The starting design is a 63-residue minibinder against a putative phosphoglycerate mutase.

Target sequence: MSRFPPLFILRHGETEWNAQGRLQGRFDSELTAQGLAQAKSQHRILAQQQLAGFAAISSPQGRAYATAKIALSGLVSPIKTDPALSEIGLGQWAGKNRVEMVRESGARDGFALYELAPEGEGFDALHARCQKFLKELRHPSVVVTHGITSRMLRLILTDQPIGALRSIDGGQGVVFHLSEGKQRRLTLGA

Starting design: LDLTGIGNPTEEEQERFRSMLDYLNGKPASNPDEFAELTAGYSEEEKDELKRVLQVLLEWKDI

The two are predicted to dock like this:
Amino acid sequence: MSRFPPLFILRHGETEWNAQGRLQGRFDSELTAQGLAQAKSQHRILAQQQLAGFAAISSPQGRAYATAKIALSGLVSPIKTDPALSEIGLGQWAGKNRVEMVRESGARDGFALYELAPEGEGFDALHARCQKFLKELRHPSVVVTHGITSRMLRLILTDQPIGALRSIDGGQGVVFHLSEGKQRRLTLGA
Amino acid sequence: LDLTGIGNPTEEEQERFRSMLDYLNGKPASNPDEFAELTAGYSEEEKDELKRVLQVLLEWKDI
Repeated sequence: MSRFPPLFILRHGETEWNAQGRLQGRFDSELTAQGLAQAKSQHRILAQQQLAGFAAISSPQGRAYATAKIALSGLVSPIKTDPALSEIGLGQWAGKNRVEMVRESGARDGFALYELAPEGEGFDALHARCQKFLKELRHPSVVVTHGITSRMLRLILTDQPIGALRSIDGGQGVVFHLSEGKQRRLTLGA
Repeated sequence: LDLTGIGNPTEEEQERFRSMLDYLNGKPASNPDEFAELTAGYSEEEKDELKRVLQVLLEWKDI
């Protein structure tokens, strides 16, 4: 038997700060027109799935909750929030320009930024809160969260070591299905 | 070369960034004369920095 119930995991749609290349962390910004379209694509994908008995749980951060309201409309309710699904803390780099932080820090990739951020949460702490969240799940669930948090959840669900975080895929406007230790990236049509 | 305003590159921008990264890595590129002009006078450190920036921009859907 699987250690965890089946999950659908969504990242929030594109925000104004995503489009501007700004790191968000604890700060929030509005979904763009593309972000709204991405949430509607996620709704269409979810409408093709068997969702009887699924709970809906969102990050409380506005960009994630706004996405959840669109993606889950008419499919799963109520939408509960859980702060364990918030994006990784970025400390002093919340709100900074992503390209500028790469240049200033010498970060080798985007993941290194989250390791280097002064007063950032760090991957170990994120892993711990994700593991606790998953251990406490009682029902199949649709989860709406963020880029790094989604990757960490999926890393745990697929039983991979924390060092594999960089190899976990992502994206906006898609849905990941996690069941029996395997992930699938769901698209429209099939 | 100022890439700070680019958050989520379009498909066209992604193709251009992949081609520029290929150029900087010594591989065939679609606009080699343009890329040579844009990076004229760059030190090796500045080219390495540009590679890191391009890589981060191409990862947008994963972050």

The binder rests mainly on its third helix. Its Glu49 forms a salt bridge with the target's Arg103, while its Val53, Val56 and Leu57 cover the target's helical stretch from Arg98 to Val102. The binder's C-terminus reaches the target's Tyr114, Arg151 and Gly170, and its N-terminal loop hydrogen-bonds to the target's Glu14, Ala19, Asn97 and Arg98. All structures and outcomes here come from computation, and none has been measured in an experiment.

## Variant 1: R52Q

R52Q is predicted to weaken binding. In the third helix, Arg52 lies against the target's loop at Gly106 and Arg108, which the shorter glutamine only grazes. The binder's Asp62 also loses its salt bridge to Arg151. Arginine's reach probably helps seat the helix, and it stays.

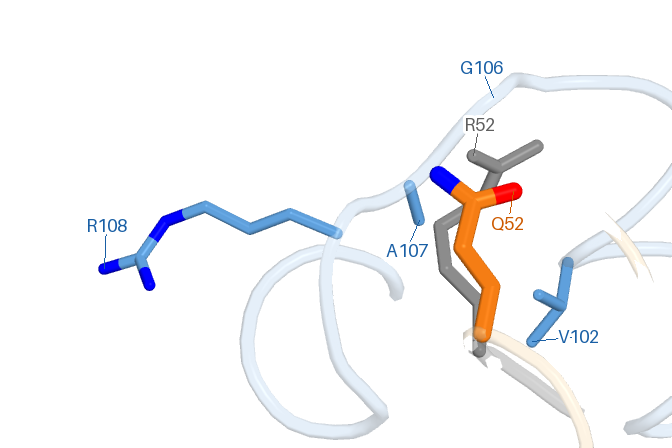
R52Q beside the target's Val102 and Gly106 to Arg108, with the old side chain gray, the new one orange and target residues blue. Only one of the repeated predictions is pictured each time, with dashes for its possible hydrogen bonds; the text follows the consensus of the predictions, so the two can differ.

## Variant 2: L57Y

L57Y is predicted to impair binding. Tyrosine keeps leucine's contact with the target's Val99, but the binder's Thr4 and Gly7 lose their hydrogen bonds to Asn97 and Arg98. The larger ring may displace the N-terminal loop, so leucine is retained.

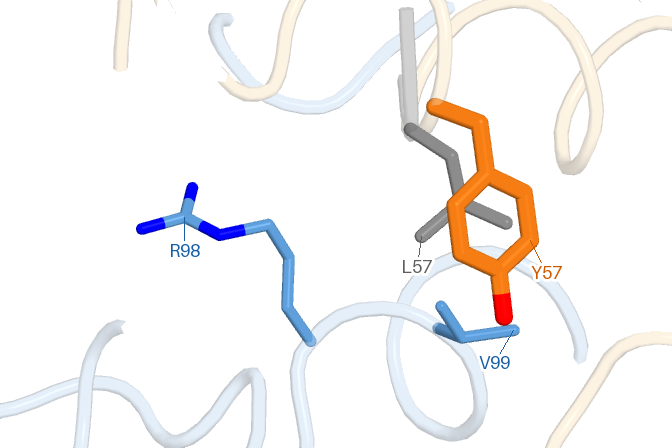
L57Y with the target's Arg98 and Val99.

## Variant 3: G5D

G5D leaves predicted binding essentially unchanged. Like glycine, aspartate at this loop position only brushes the target's Ala19 and Gln20, though it also nears Asn97. The binder's Thr4 trades Val99 for Glu100 and Arg103, and its Leu57 leaves Val99. These shifts may cancel, and the edit is not kept.

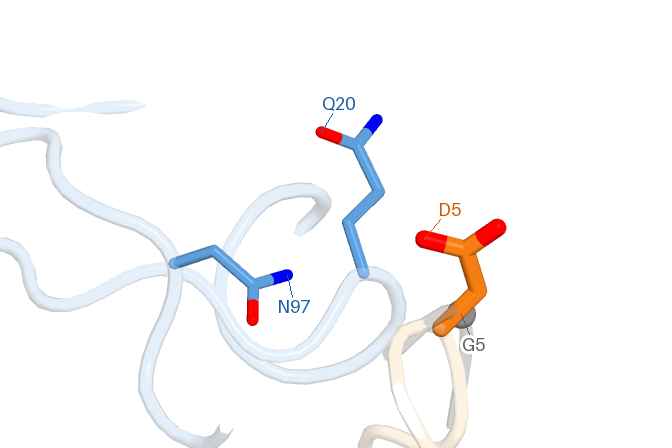
G5D with the target's Gln20 and Asn97.

## Variant 4: V56A

V56A is predicted to strengthen binding. Valine on the third helix presses against the target's Arg98, Val102, Asp109 and Gly110, whereas alanine makes only light contact. Its neighbors gain: the binder's Trp60 meets Val102, Glu59 meets Phe111, and Arg52 hydrogen-bonds to the Ala107 backbone. A smaller side chain seems to let the helix settle, outweighing some contacts lost at the C-terminus. This becomes the best design so far, and the following variants carry Ala56.

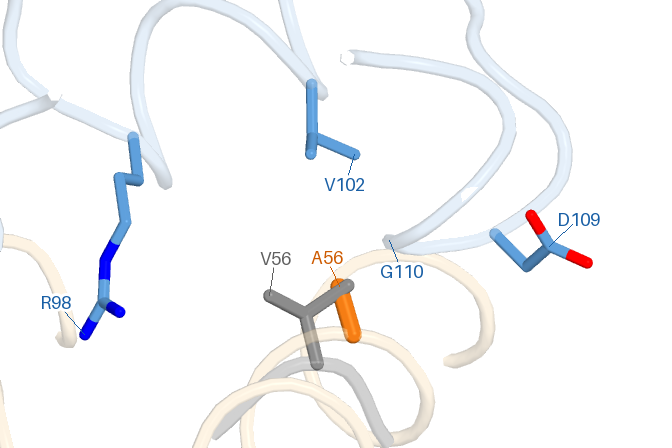
V56A among the target's Arg98, Val102, Asp109 and Gly110.

## Variant 5: A56T

A56T is predicted to impair binding. Threonine touches more of the target than alanine does and even hydrogen-bonds to the Gly110 backbone. However, the binder's Trp60 loses both its own bond to Gly110 and its contact with Val102, and Glu59 leaves Phe111. Threonine is branched like valine, which suggests that bulk here costs the neighbors more than it contributes. Alanine stays.

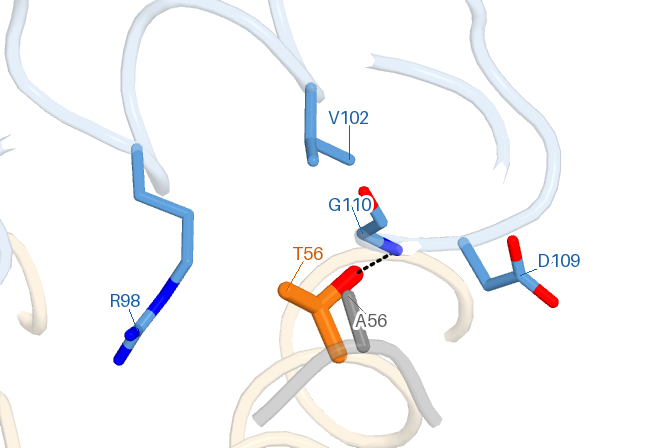
A56T among the target's Arg98, Val102, Asp109 and Gly110.

## Variant 6: P28S

With P28S, binding is predicted to weaken. Neither residue at this loop position has lasting contact with the target, so the contacts offer no explanation. Proline may stiffen the binder's own fold, and it is retained.

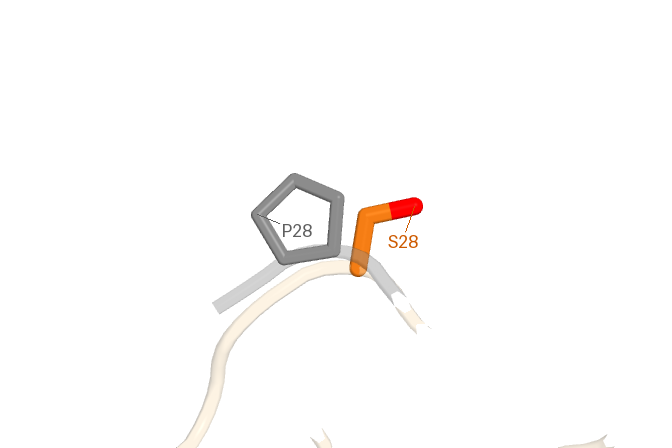
P28S, with no target residue close enough to draw.

## Variant 7: I6L

I6L is predicted to weaken binding. Both isomers sit in the N-terminal loop and only skim the target's Gly21 and Arg98. The binder's Thr4 moves from Val99 to a hydrogen bond with Arg103, but a similar shift accompanied G5D without penalty, so the cause is unclear. Isoleucine stays.

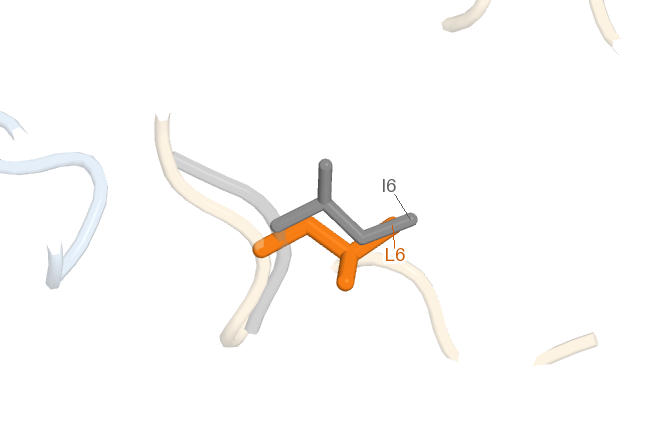
I6L, with no target residue near enough to appear.

## Variant 8: D62E

D62E is predicted to impair binding despite preserving the charge. At the end of the third helix, Asp62 hydrogen-bonds through its backbone to the target's Arg151 and Gly170. Glutamate keeps only the Arg151 bond, and the binder's Trp60 leaves Val102. The longer side chain may unsettle the helix end, and the edit is dropped.

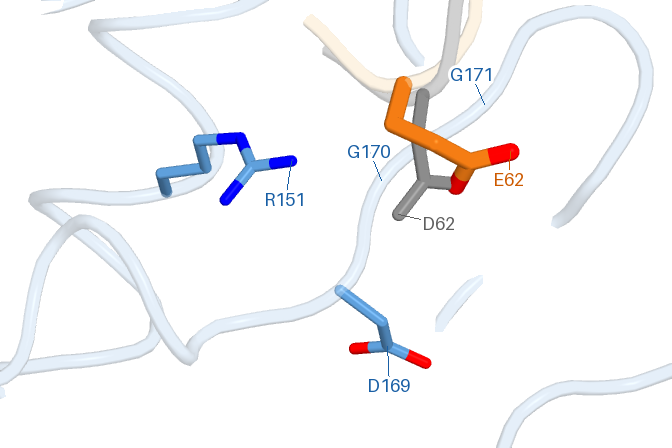
D62E with the target's Arg151 and Asp169 to Gly171.

## Variant 9: E49Q

E49Q is predicted to weaken binding. Glu49, early in the third helix, forms a salt bridge with the target's Arg103, while neutral glutamine hardly reaches that residue. The binder's Glu59 also loses Phe111. Since the two side chains are similar in size, the missing charge is the likely cause, and glutamate stays.

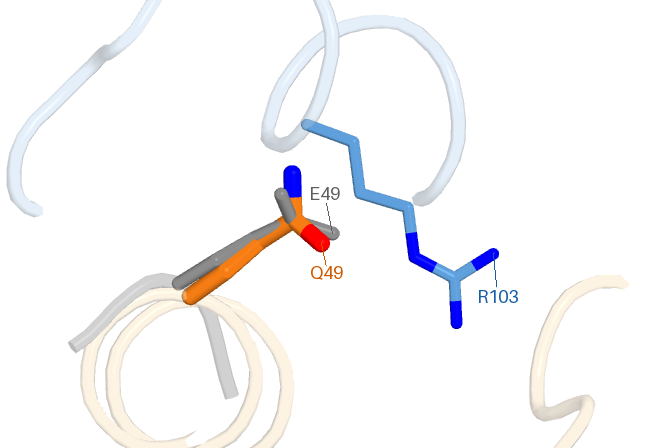
E49Q opposite the target's Arg103.

## Variant 10: R52Y

R52Y is predicted to impair binding severely. Tyrosine still lies against the target's Arg108 but lacks arginine's hydrogen bond to the Ala107 backbone. The binder also loses the salt bridge from Glu49 to Arg103 and the contact of Trp60 with Val102. A rigid ring seems to fit this loop poorly, and it is not adopted.

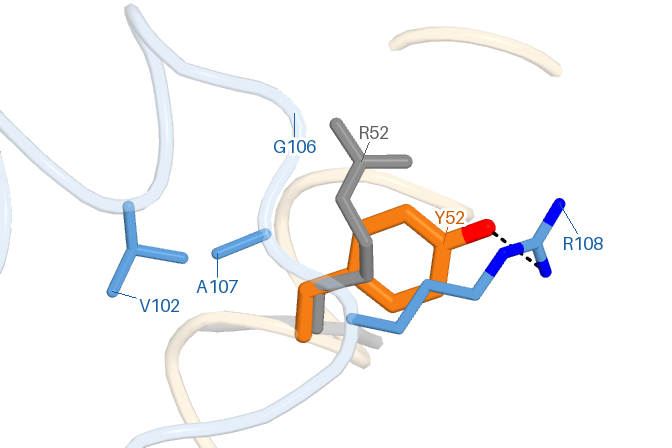
R52Y beside the target's Val102 and Gly106 to Arg108.

## Variant 11: R52W

R52W is predicted to weaken binding greatly. Tryptophan covers the target's Gly106 and Arg108, but the Ala107 bond and the binder's Glu49 salt bridge disappear again, as does the bond from Trp60 to Gly110. New hydrogen bonds from the N-terminal loop do not compensate. Taken with glutamine and tyrosine, this suggests a need for arginine's length, flexibility or charge, so Arg52 remains.

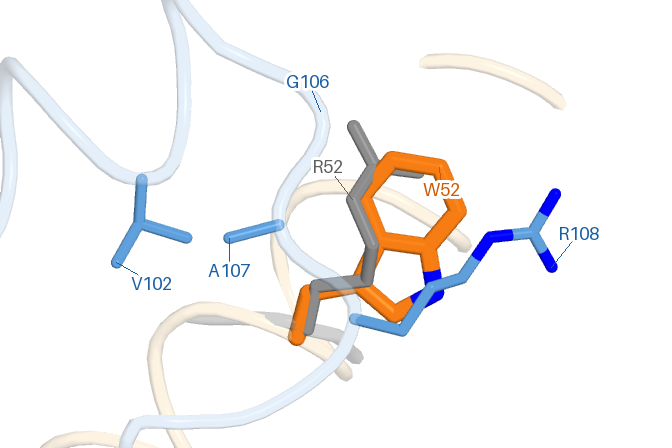
R52W beside the target's Val102 and Gly106 to Arg108.

## Variant 12: E49R

Reversing the charge with E49R is predicted to impair binding. The salt bridge gives way to a glancing contact with the target's Arg103, and the binder's Trp60 loses Val102 and its bond to Gly110. Like charges may repel, but the loss of the acid is what this edit shares with E49Q. Glutamate is retained.

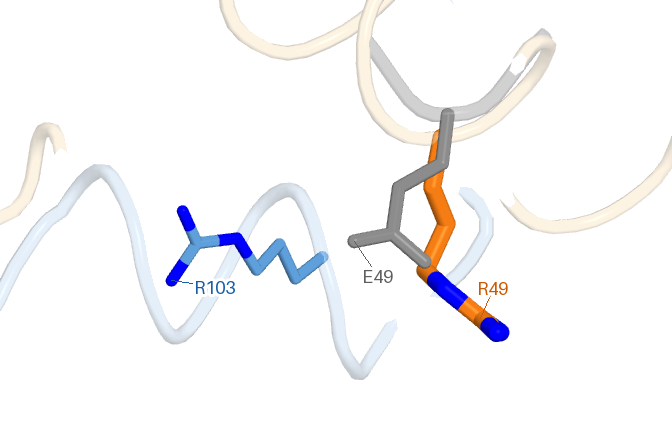
E49R opposite the target's Arg103.

## Variant 13: E59A

E59A is predicted to weaken binding sharply. Glu59, late in the third helix, sits near the like-charged Asp109 of the target, but it also hydrogen-bonds to the Gly110 backbone and touches Phe111. Alanine makes no stable contact, and the binder's Arg52 and Trp60 lose their bonds to the same loop. That anchoring apparently matters more than any repulsion, so the edit is discarded.

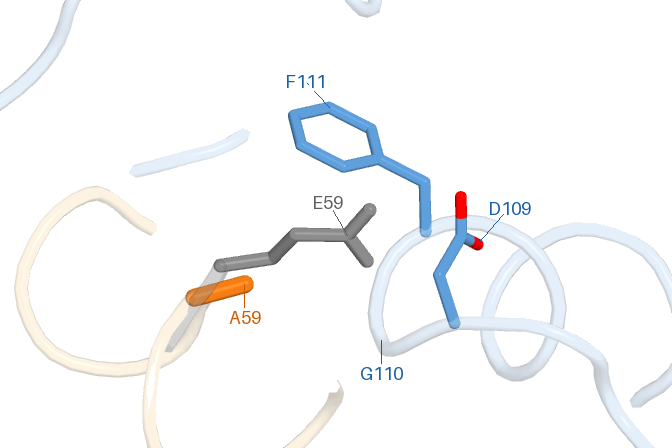
E59A with the target's Asp109, Gly110 and Phe111.

## Variant 14: L3V

L3V is predicted to impair binding by a large margin. Both residues in the N-terminal loop make only faint contact with the target's Val99 and Arg103, which does not explain so large an effect. The binder's Thr4 loses Val99 and Trp60 loses its Gly110 bond, so leucine may help position the loop against the third helix. It stays.

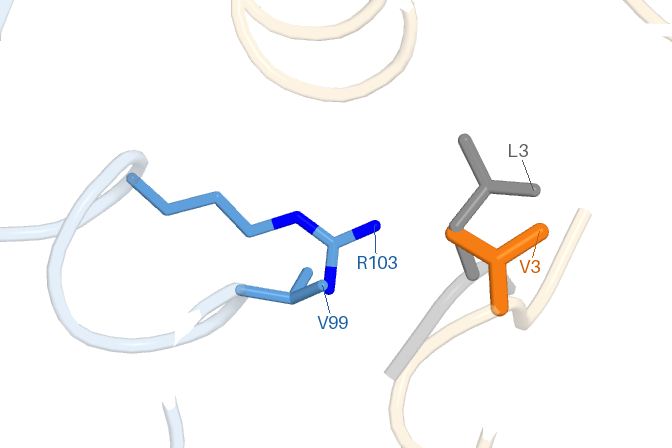
L3V near the target's Val99 and Arg103.

## Variant 15: N8W

With N8W, binding is predicted to weaken substantially. Asn8, in the N-terminal loop, hydrogen-bonds to the target's Glu14, whereas tryptophan rests against Asn18 and Gln172. New hydrogen bonds form elsewhere, but the binder's Glu59 leaves Phe111 and Trp60 leaves Val102 and its Gly110 bond. A large ring at this polar site probably shifts the whole binder, and asparagine is kept.

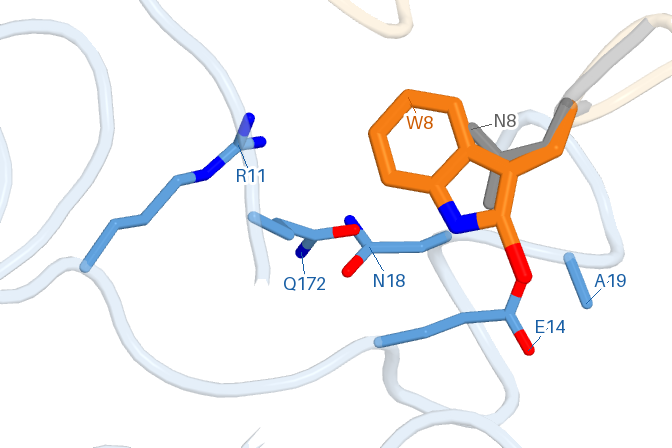
N8W among the target's Arg11, Glu14, Asn18, Ala19 and Gln172.

## Variant 16: Q55N

Q55N is predicted to impair binding. From the third helix, Gln55 just reaches the target's Asp109, and the shorter asparagine loses steady contact. The binder's Glu59 and Trp60 again give up contacts with Phe111, Val102 and Gly110. Glutamine's extra length may steady the helix against this loop, and it remains.

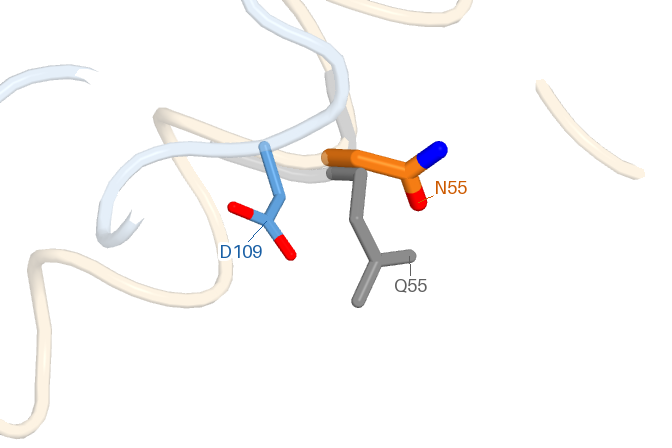
Q55N near the target's Asp109.

## Variant 17: E59D

E59D is predicted to improve binding. Aspartate keeps glutamate's hydrogen bond to the target's Gly110 backbone and its Phe111 contact, and now also nestles against Gly110, although Asp109 is still close. The binder's Gln55 meets Asp109 more fully, and Arg52 exchanges its Ala107 bond for contact with Gly106. The shorter acid probably draws the helix closer while keeping the anchor that alanine lacked. The edit is kept.

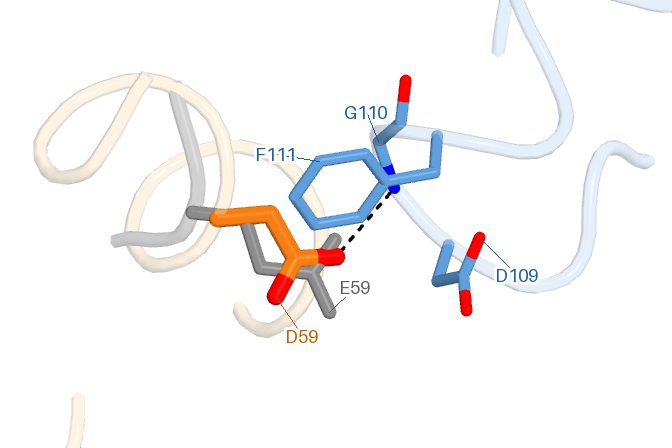
E59D with the target's Asp109, Gly110 and Phe111.

## What the target wants

The best design overall is V56A+E59D. It is predicted to bind far more strongly than the start, and its interface is modelled with confidence.

Final design: LDLTGIGNPTEEEQERFRSMLDYLNGKPASNPDEFAELTAGYSEEEKDELKRVLQALLDWKDI

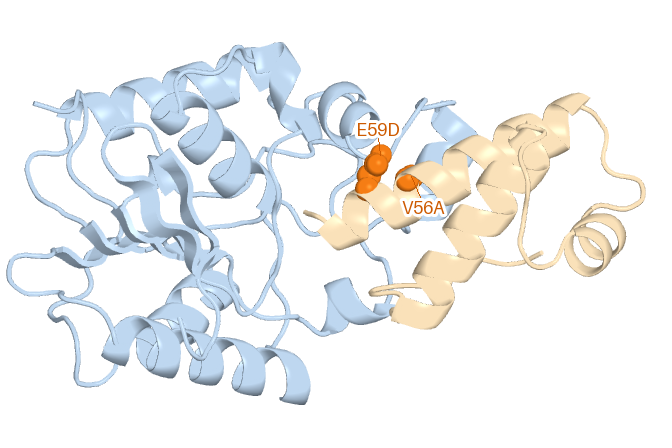
The final complex, with the target pale blue, the binder pale orange and the changed side chains, Ala56 and Asp59, as orange spheres.

The predictions favor a helix fitted closely against the target from Arg98 to Phe111. On the binder, this means a small residue at 56 and an acid at 59, preferably aspartate, bonded to the target's Gly110 backbone. The binder's Trp60, never itself edited, spans Arg98, Val99, Val102, Gly110 and Leu113, and many variants with weaker predicted binding disturb it.

The binder's Glu49 should face Arg103, with Arg52 and Gln55 along the adjoining target loop and the aliphatic Val53 and Leu57 over Val99. At the C-terminus, Asp62 pairs with Arg151, and Ile63 lies among the target's Phe111, Tyr114, Gly147 and Ile148. The N-terminal loop is favored as it stands, with Thr4 and Gly7 bonded to the target's Asn97 and Arg98, and the small, polar Asn8 bonded to Glu14.

The predictions argue against aromatic rings at binder positions 8, 52 and 57, branched side chains at 56, and removing the acid at 49 or 59. They also call for care at Leu3, Ile6 and Pro28, where edits weaken predicted binding despite little or no direct contact with the target.